Designing a Minibinder for Helicobacter pylori Ribosome-Binding Factor A

A surface that mixes exposed leucines with charged and polar groups poses a chemical dilemma. A binder gains by covering the hydrocarbon, but pays for any polar group that it strips of water and leaves without a partner. Our target, ribosome-binding factor A from Helicobacter pylori, presents such a surface, spread over helices, strands and a loop.

Target sequence: MNAHKERLESNLLELLQEALASLNDGELNSLSVTKVECSKGKHHAYVFVLSSDHKILSKLKKAEGLIRQFVLQASGWFKCPKLSFVLDNSLEKQLRLDAIFNEIAKGKGND

Starting binder, a helical protein of 69 residues: SMFEEIKAAYDEAVEKEDLEGLLKAFEDLQELMQEELEKSGSDKISKKREYKRFKNKIVVKIRKLMEKL

Predicted complex (target, then binder):
Amino acid sequence: MNAHKERLESNLLELLQEALASLNDGELNSLSVTKVECSKGKHHAYVFVLSSDHKILSKLKKAEGLIRQFVLQASGWFKCPKLSFVLDNSLEKQLRLDAIFNEIAKGKGND
Amino acid sequence: SMFEEIKAAYDEAVEKEDLEGLLKAFEDLQELMQEELEKSGSDKISKKREYKRFKNKIVVKIRKLMEKL
């Protein structure tokens, strides 16, 4: 029943990854998109990015027009949702915890 | 190659829904990307994009598995 929405979210996610990678800003072109949630009307999308720096959100907002233009040109879609960028705090925390566990495991592996 | 080994580990972790395996594949790929960045070589731009695309794929899969748990 929601397969169409899930397909749109997946396609948009992949297009956004390429759009960000194409930007000339080193901070923006290194970001990973982790999740896209589209509204039911498909007029808005929440775009989750892997970062702990809240300042990146203002940079992304300023670049929204270029990002959406890339999506339109690459997809051939008639329109692209407005994008609301949010930090993926839960995934960022999990990756930090795993990095700490790997450091501990390396120390214990030497035992 | 190291990249092919990481892809194989990723595929196995996806099949088993193994979060620890996905996290390890993510870390191994980041180490490979850092090593490749320090080396001078051919096709650096195309390899950089290919590695980044795979990194993004892993991140999305980790996110999805975390939501199931």

Binder helix 3 runs from the target's Q17 and E18, past its loop at S32 and its strand residues T34, K35 and L50, to its L91 and Q94. Binder helix 2 lies beside target L95 and D98. All structures and outcomes here are model predictions, and experiments might show otherwise. Each candidate carries mutations in the binder and is compared with the best design so far, from which it is made.

1. The candidate with R49G and V60Y is far less likely to bind, by the model. In the starting helix 3, R49 forms a salt bridge with target E18 and V60 rests against target L13 and T34. The variant cannot be placed reliably, so its contacts are unknown. Glycine removes a charge and tends to loosen helices, while tyrosine may overfill the valine's space; either could be responsible.

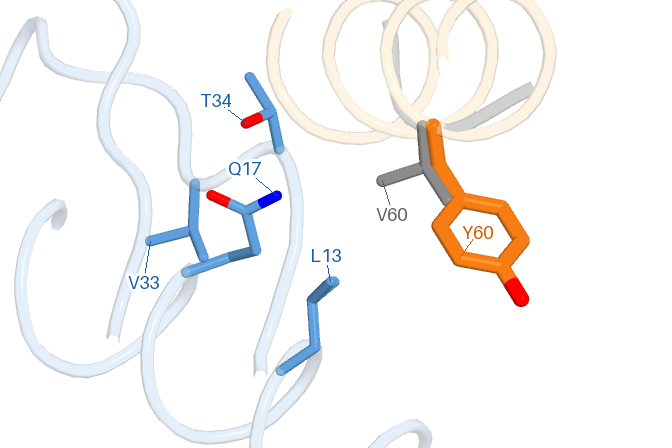
V60Y near target L13, Q17, V33 and T34, with the variant laid onto the earlier pose, the old side chain in gray, the new in orange and target residues in blue. Here and below, any dashes link polar atoms that lie close in one sampled model; the description keeps to bonds found in a majority of the models.

2. V59I is predicted to be tolerated, with essentially no change. In the middle of helix 3, valine touches target T34 and L50, whereas isoleucine keeps only T34. Elsewhere, binder E27 reaches target A99 and binder R63 meets target L91. These gains may offset the loss, and valine is retained.

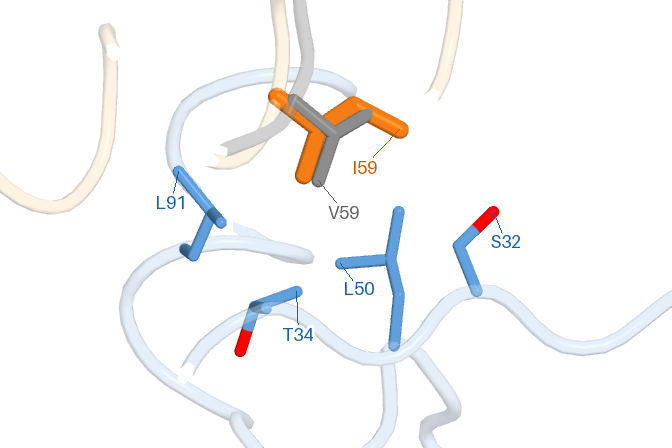
V59I beside target S32, T34, L50 and L91.

3. For K52I with E67T, the predicted effect is negative. Binder K52 lies against target S30 and hydrogen-bonds to the backbone of target L31, but isoleucine has no side-chain donor and only grazes target N29 and S30. Near the end of helix 3, E67 forms a salt bridge with target K35, while threonine finds no lasting partner. Either loss could explain the decline, and neither mutation is kept.

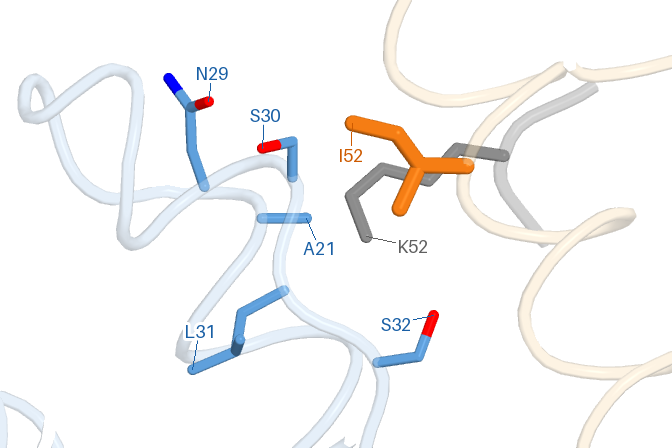
K52I with target A21, N29, S30, L31 and S32.

4. K55E leaves predicted binding about where it was. This helix 3 lysine merely brushes target S30 and S32, and glutamate likewise brushes S32. Nearby, binder K52 adds hydrogen bonds to target S30 and S32, and binder V59 meets target S32, while binder V60 leaves target T34. The position seems peripheral enough to accept a charge reversal, but the mutation is not carried forward.

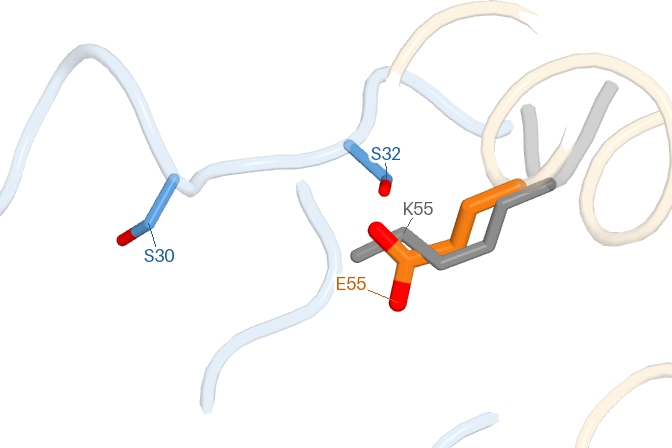
K55E next to target S30 and S32.

5. F26M is predicted to weaken binding greatly. The phenylalanine projects from helix 2 onto target L95; with methionine, no dependable arrangement of the complex emerges. Both side chains are hydrophobic, so that property alone appears insufficient. A rigid, flat ring may cover the leucine, or support the binder's own helices, better than a flexible chain can. F26 stays.

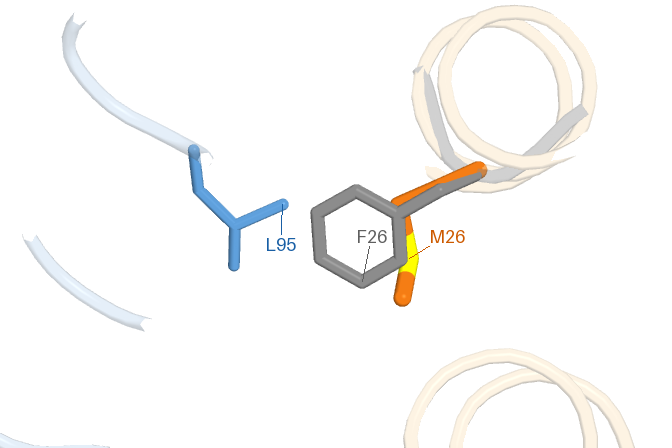
F26M at target L95, with the variant laid onto the earlier pose.

6. Combining I62L and E67M gives a candidate that underperforms badly in silico. In helix 3, I62 makes only glancing contact with target L91, while E67 pairs with target K35. The model is unsure where the variant sits. Methionine cannot form a salt bridge, which is a plausible cause, although leucine's different branching may also contribute. Both mutations are dropped.

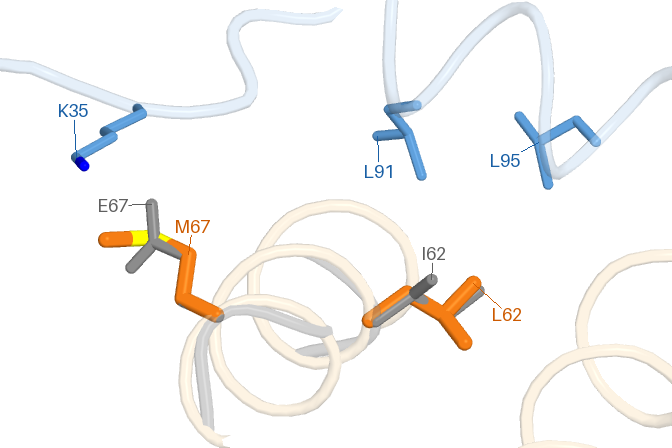
E67M and I62L with target K35, L91 and L95, the variant overlaid on the earlier pose.

7. K52E together with V59T is predicted to be severely damaging. Glutamate cannot donate the hydrogen bond that binder K52 gives to the backbone of target L31. Threonine resembles valine in shape, but would bring a hydroxyl to the contact with target T34 and L50. With no trustworthy structure for the variant, these explanations remain inferences, and the starting design stands.

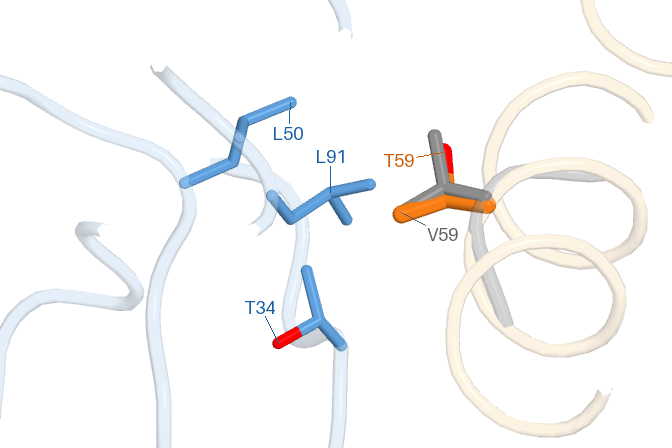
V59T near target T34, L50 and L91, with the variant superimposed on the earlier pose.

8. With V59A and R63Q, the predicted effect is strongly negative. Binder V59 covers target T34 and L50. One helical turn along, binder R63 forms a salt bridge with target D88 and a hydrogen bond to target S90, despite the nearby positive charge of target K35. The new contacts are uncertain, but alanine offers less nonpolar surface and glutamine has no charge to match the aspartate. The pair is discarded.

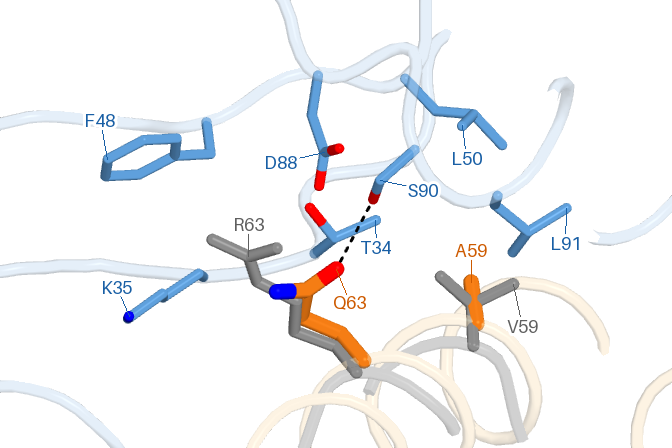
R63Q and V59A among target T34, K35, F48, L50, D88, S90 and L91.

9. The candidate carrying F26Y and E50M outperforms the starting design in silico and becomes the best design so far. Tyrosine lies against target L95 just as phenylalanine does, which, given the F26M result, fits a preference for an aromatic ring. At binder position 50, in helix 3, neither glutamate nor methionine steadily touches the target. The contacts do not explain the gain, and neither mutation can take sole credit. Both are carried forward.

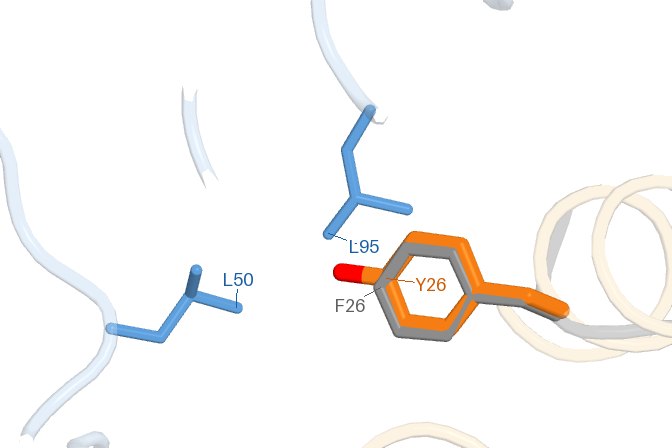
F26Y beside target L50 and L95.

10. E67Q makes the design much less likely to bind, by the model. Binder E67 lies along target K35 and forms a salt bridge with it, whereas the glutamine variant has no clearly defined binding position. This comparison is instructive because glutamine keeps nearly the same size and shape while losing the charge. The negative charge itself therefore appears to matter, and E67 is retained.

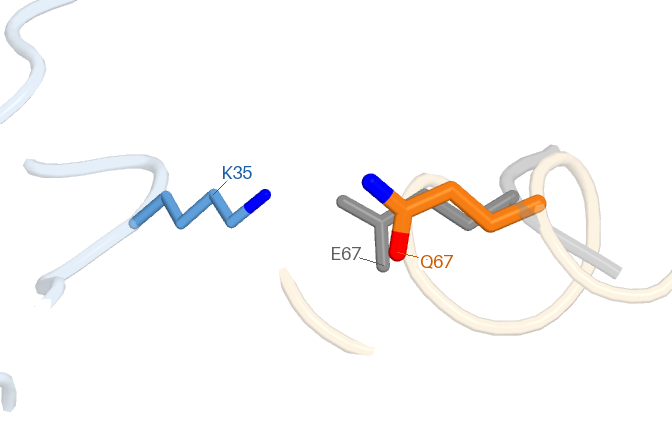
E67Q next to target K35.

11. N56T and R63F together are predicted to weaken binding sharply. From helix 3, N56 hydrogen-bonds to target Q17 and S32, while R63 engages target D88 and S90. The model cannot settle on a complex for the variant. Threonine's shorter reach may miss the asparagine's partners, and phenylalanine would leave the aspartate without its countercharge. Their effects cannot be separated, and neither is kept.

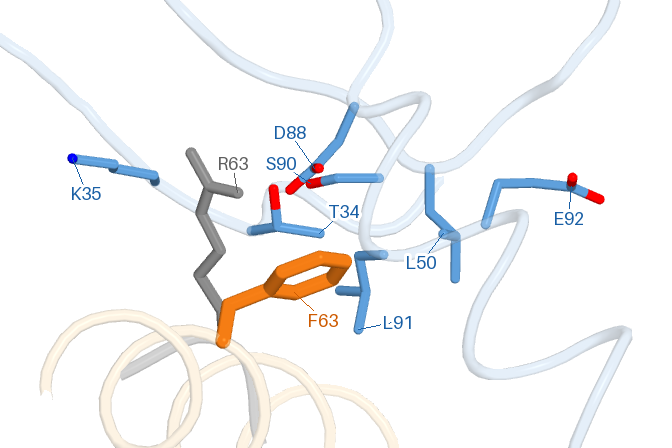
R63F with target T34, K35, L50, D88, S90, L91 and E92, the variant laid onto the earlier pose.

12. The pairing of R53D with R63K underperforms by a wide margin in silico. Binder R53 forms a salt bridge with target E18; aspartate, which would repel that glutamate, makes no stable contact. Binder K63 gives up the arginine's links to target D88 and S90 and touches target F101 instead. The whole binder shifts, and helix 2 loses contacts with target D98 and K106. Keeping a positive charge at position 63 does not preserve the interface in this combination, and both mutations are set aside.

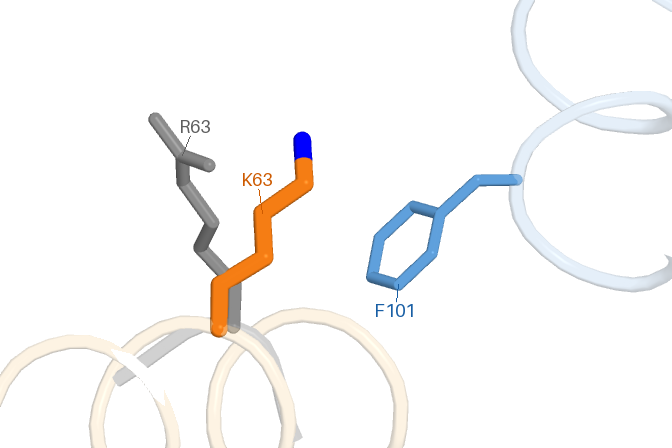
R63K near target F101, with the old binder laid onto the new pose.

13. V60L is predicted to be damaging. In the best design so far, this valine touches target L13, and leucine reaches target T34 as well. However, binder K52 loses its hold on target S30 and L31, and binder E67 no longer packs against target K35, although binder K55 gains a hydrogen bond to the backbone of target S30. The larger side chain may nudge helix 3 away from other partners, so an added local contact need not help overall. V60 stays.

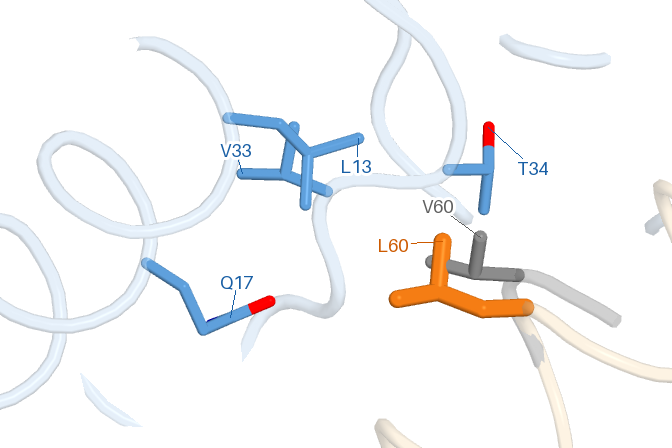
V60L among target L13, Q17, V33 and T34.

14. For I62Y with E67L, the predicted effect is large and negative. Binder I62 now rests on target L91, and binder E67 still pairs with target K35, but the variant's placement is too doubtful to interpret. Losing the charge could suffice, as E67Q suggests, so we learn little about whether tyrosine fits at position 62. Neither mutation goes forward.

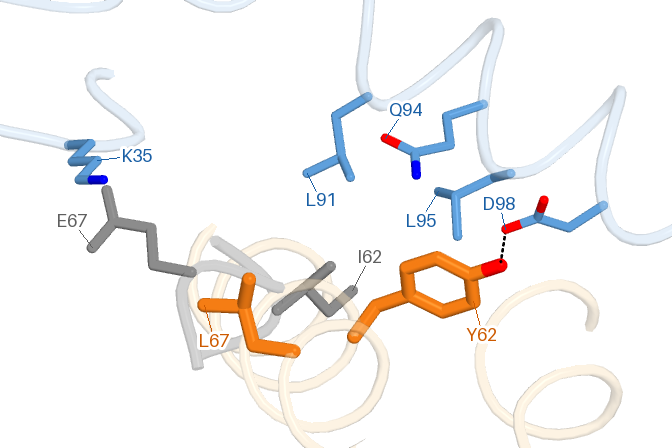
I62Y and E67L with target K35, L91, Q94, L95 and D98.

15. I62T is predicted to strengthen binding, and it joins the best design so far. Threonine, smaller and more polar than isoleucine but similarly branched, still touches target L91. On helix 2, binder L19 now meets target Q94, and binder L23 trades target D98 for target L91 and Q94. The salt bridge from binder E31 to target K106 is lost, as is the hydrogen bond from binder N56 to target Q17. Less bulk at position 62 may let helix 2 settle more favorably against the target.

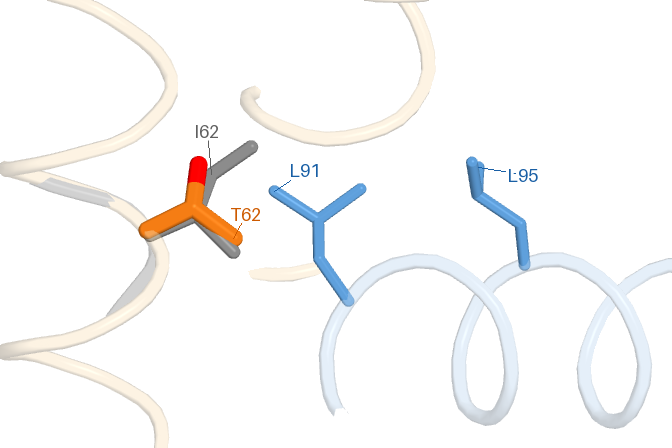
I62T beside target L91 and L95.

16. M66I performs about the same in silico as the best design so far. Near the end of helix 3, methionine and isoleucine both lie against target S90, L91 and Q94, although neighboring binder E67 loses its packing against target K35. The position appears to accept either hydrophobic shape, and methionine is retained.

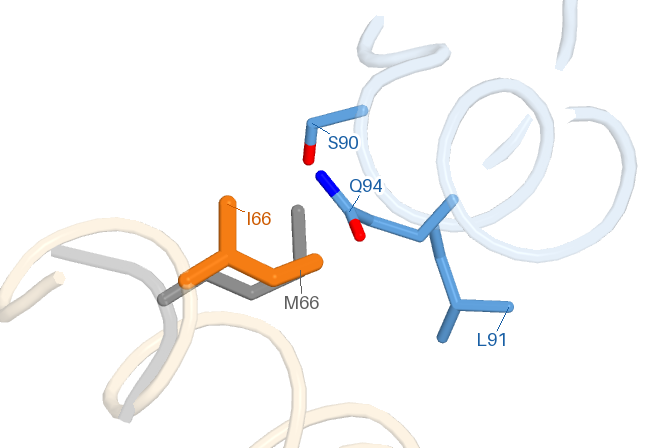
M66I next to target S90, L91 and Q94.

The best design overall is candidate 15, which carries F26Y, E50M and I62T. By the model it is far more likely to bind than the starting design, and its interface is predicted with confidence.

Final sequence: SMFEEIKAAYDEAVEKEDLEGLLKAYEDLQELMQEELEKSGSDKISKKRMYKRFKNKIVVKTRKLMEKL

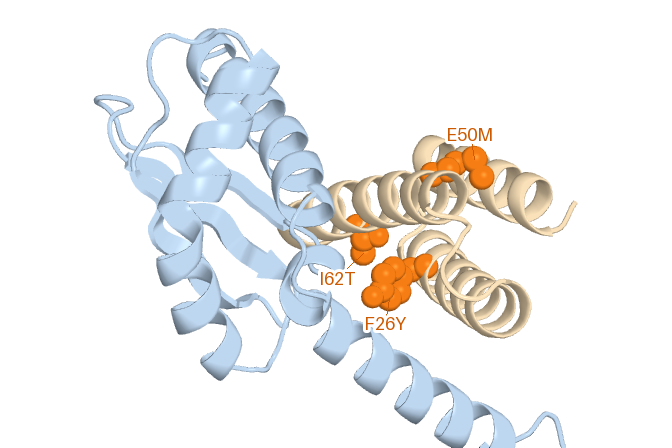
The whole final complex, with the target in pale blue, the binder in pale orange and the side chains changed by F26Y, E50M and I62T as orange spheres.

What does this target want from a binder? The predictions favor close packing over target L50, L91 and L95, supplied by an aromatic ring at binder position 26 together with binder L23, V59 and M66. Isoleucine is tolerated at binder positions 59 and 66, while compact, branched side chains are preferred at 60 (valine, facing target L13) and 62 (threonine, facing target L91).

Around this patch, the predictions favor matched polar groups along helix 3. The clearest case is binder E67 opposite target K35. Binder R49 and R53 pair with target E18, binder R63 pairs with target D88, and binder K52 and N56 hydrogen-bond to the target loop at L31 and S32. These also appear worth keeping, although their evidence comes only from paired mutations. The predictions argue against neutralizing binder position 67, replacing the ring at 26 with a flexible chain, or enlarging the side chain at 60.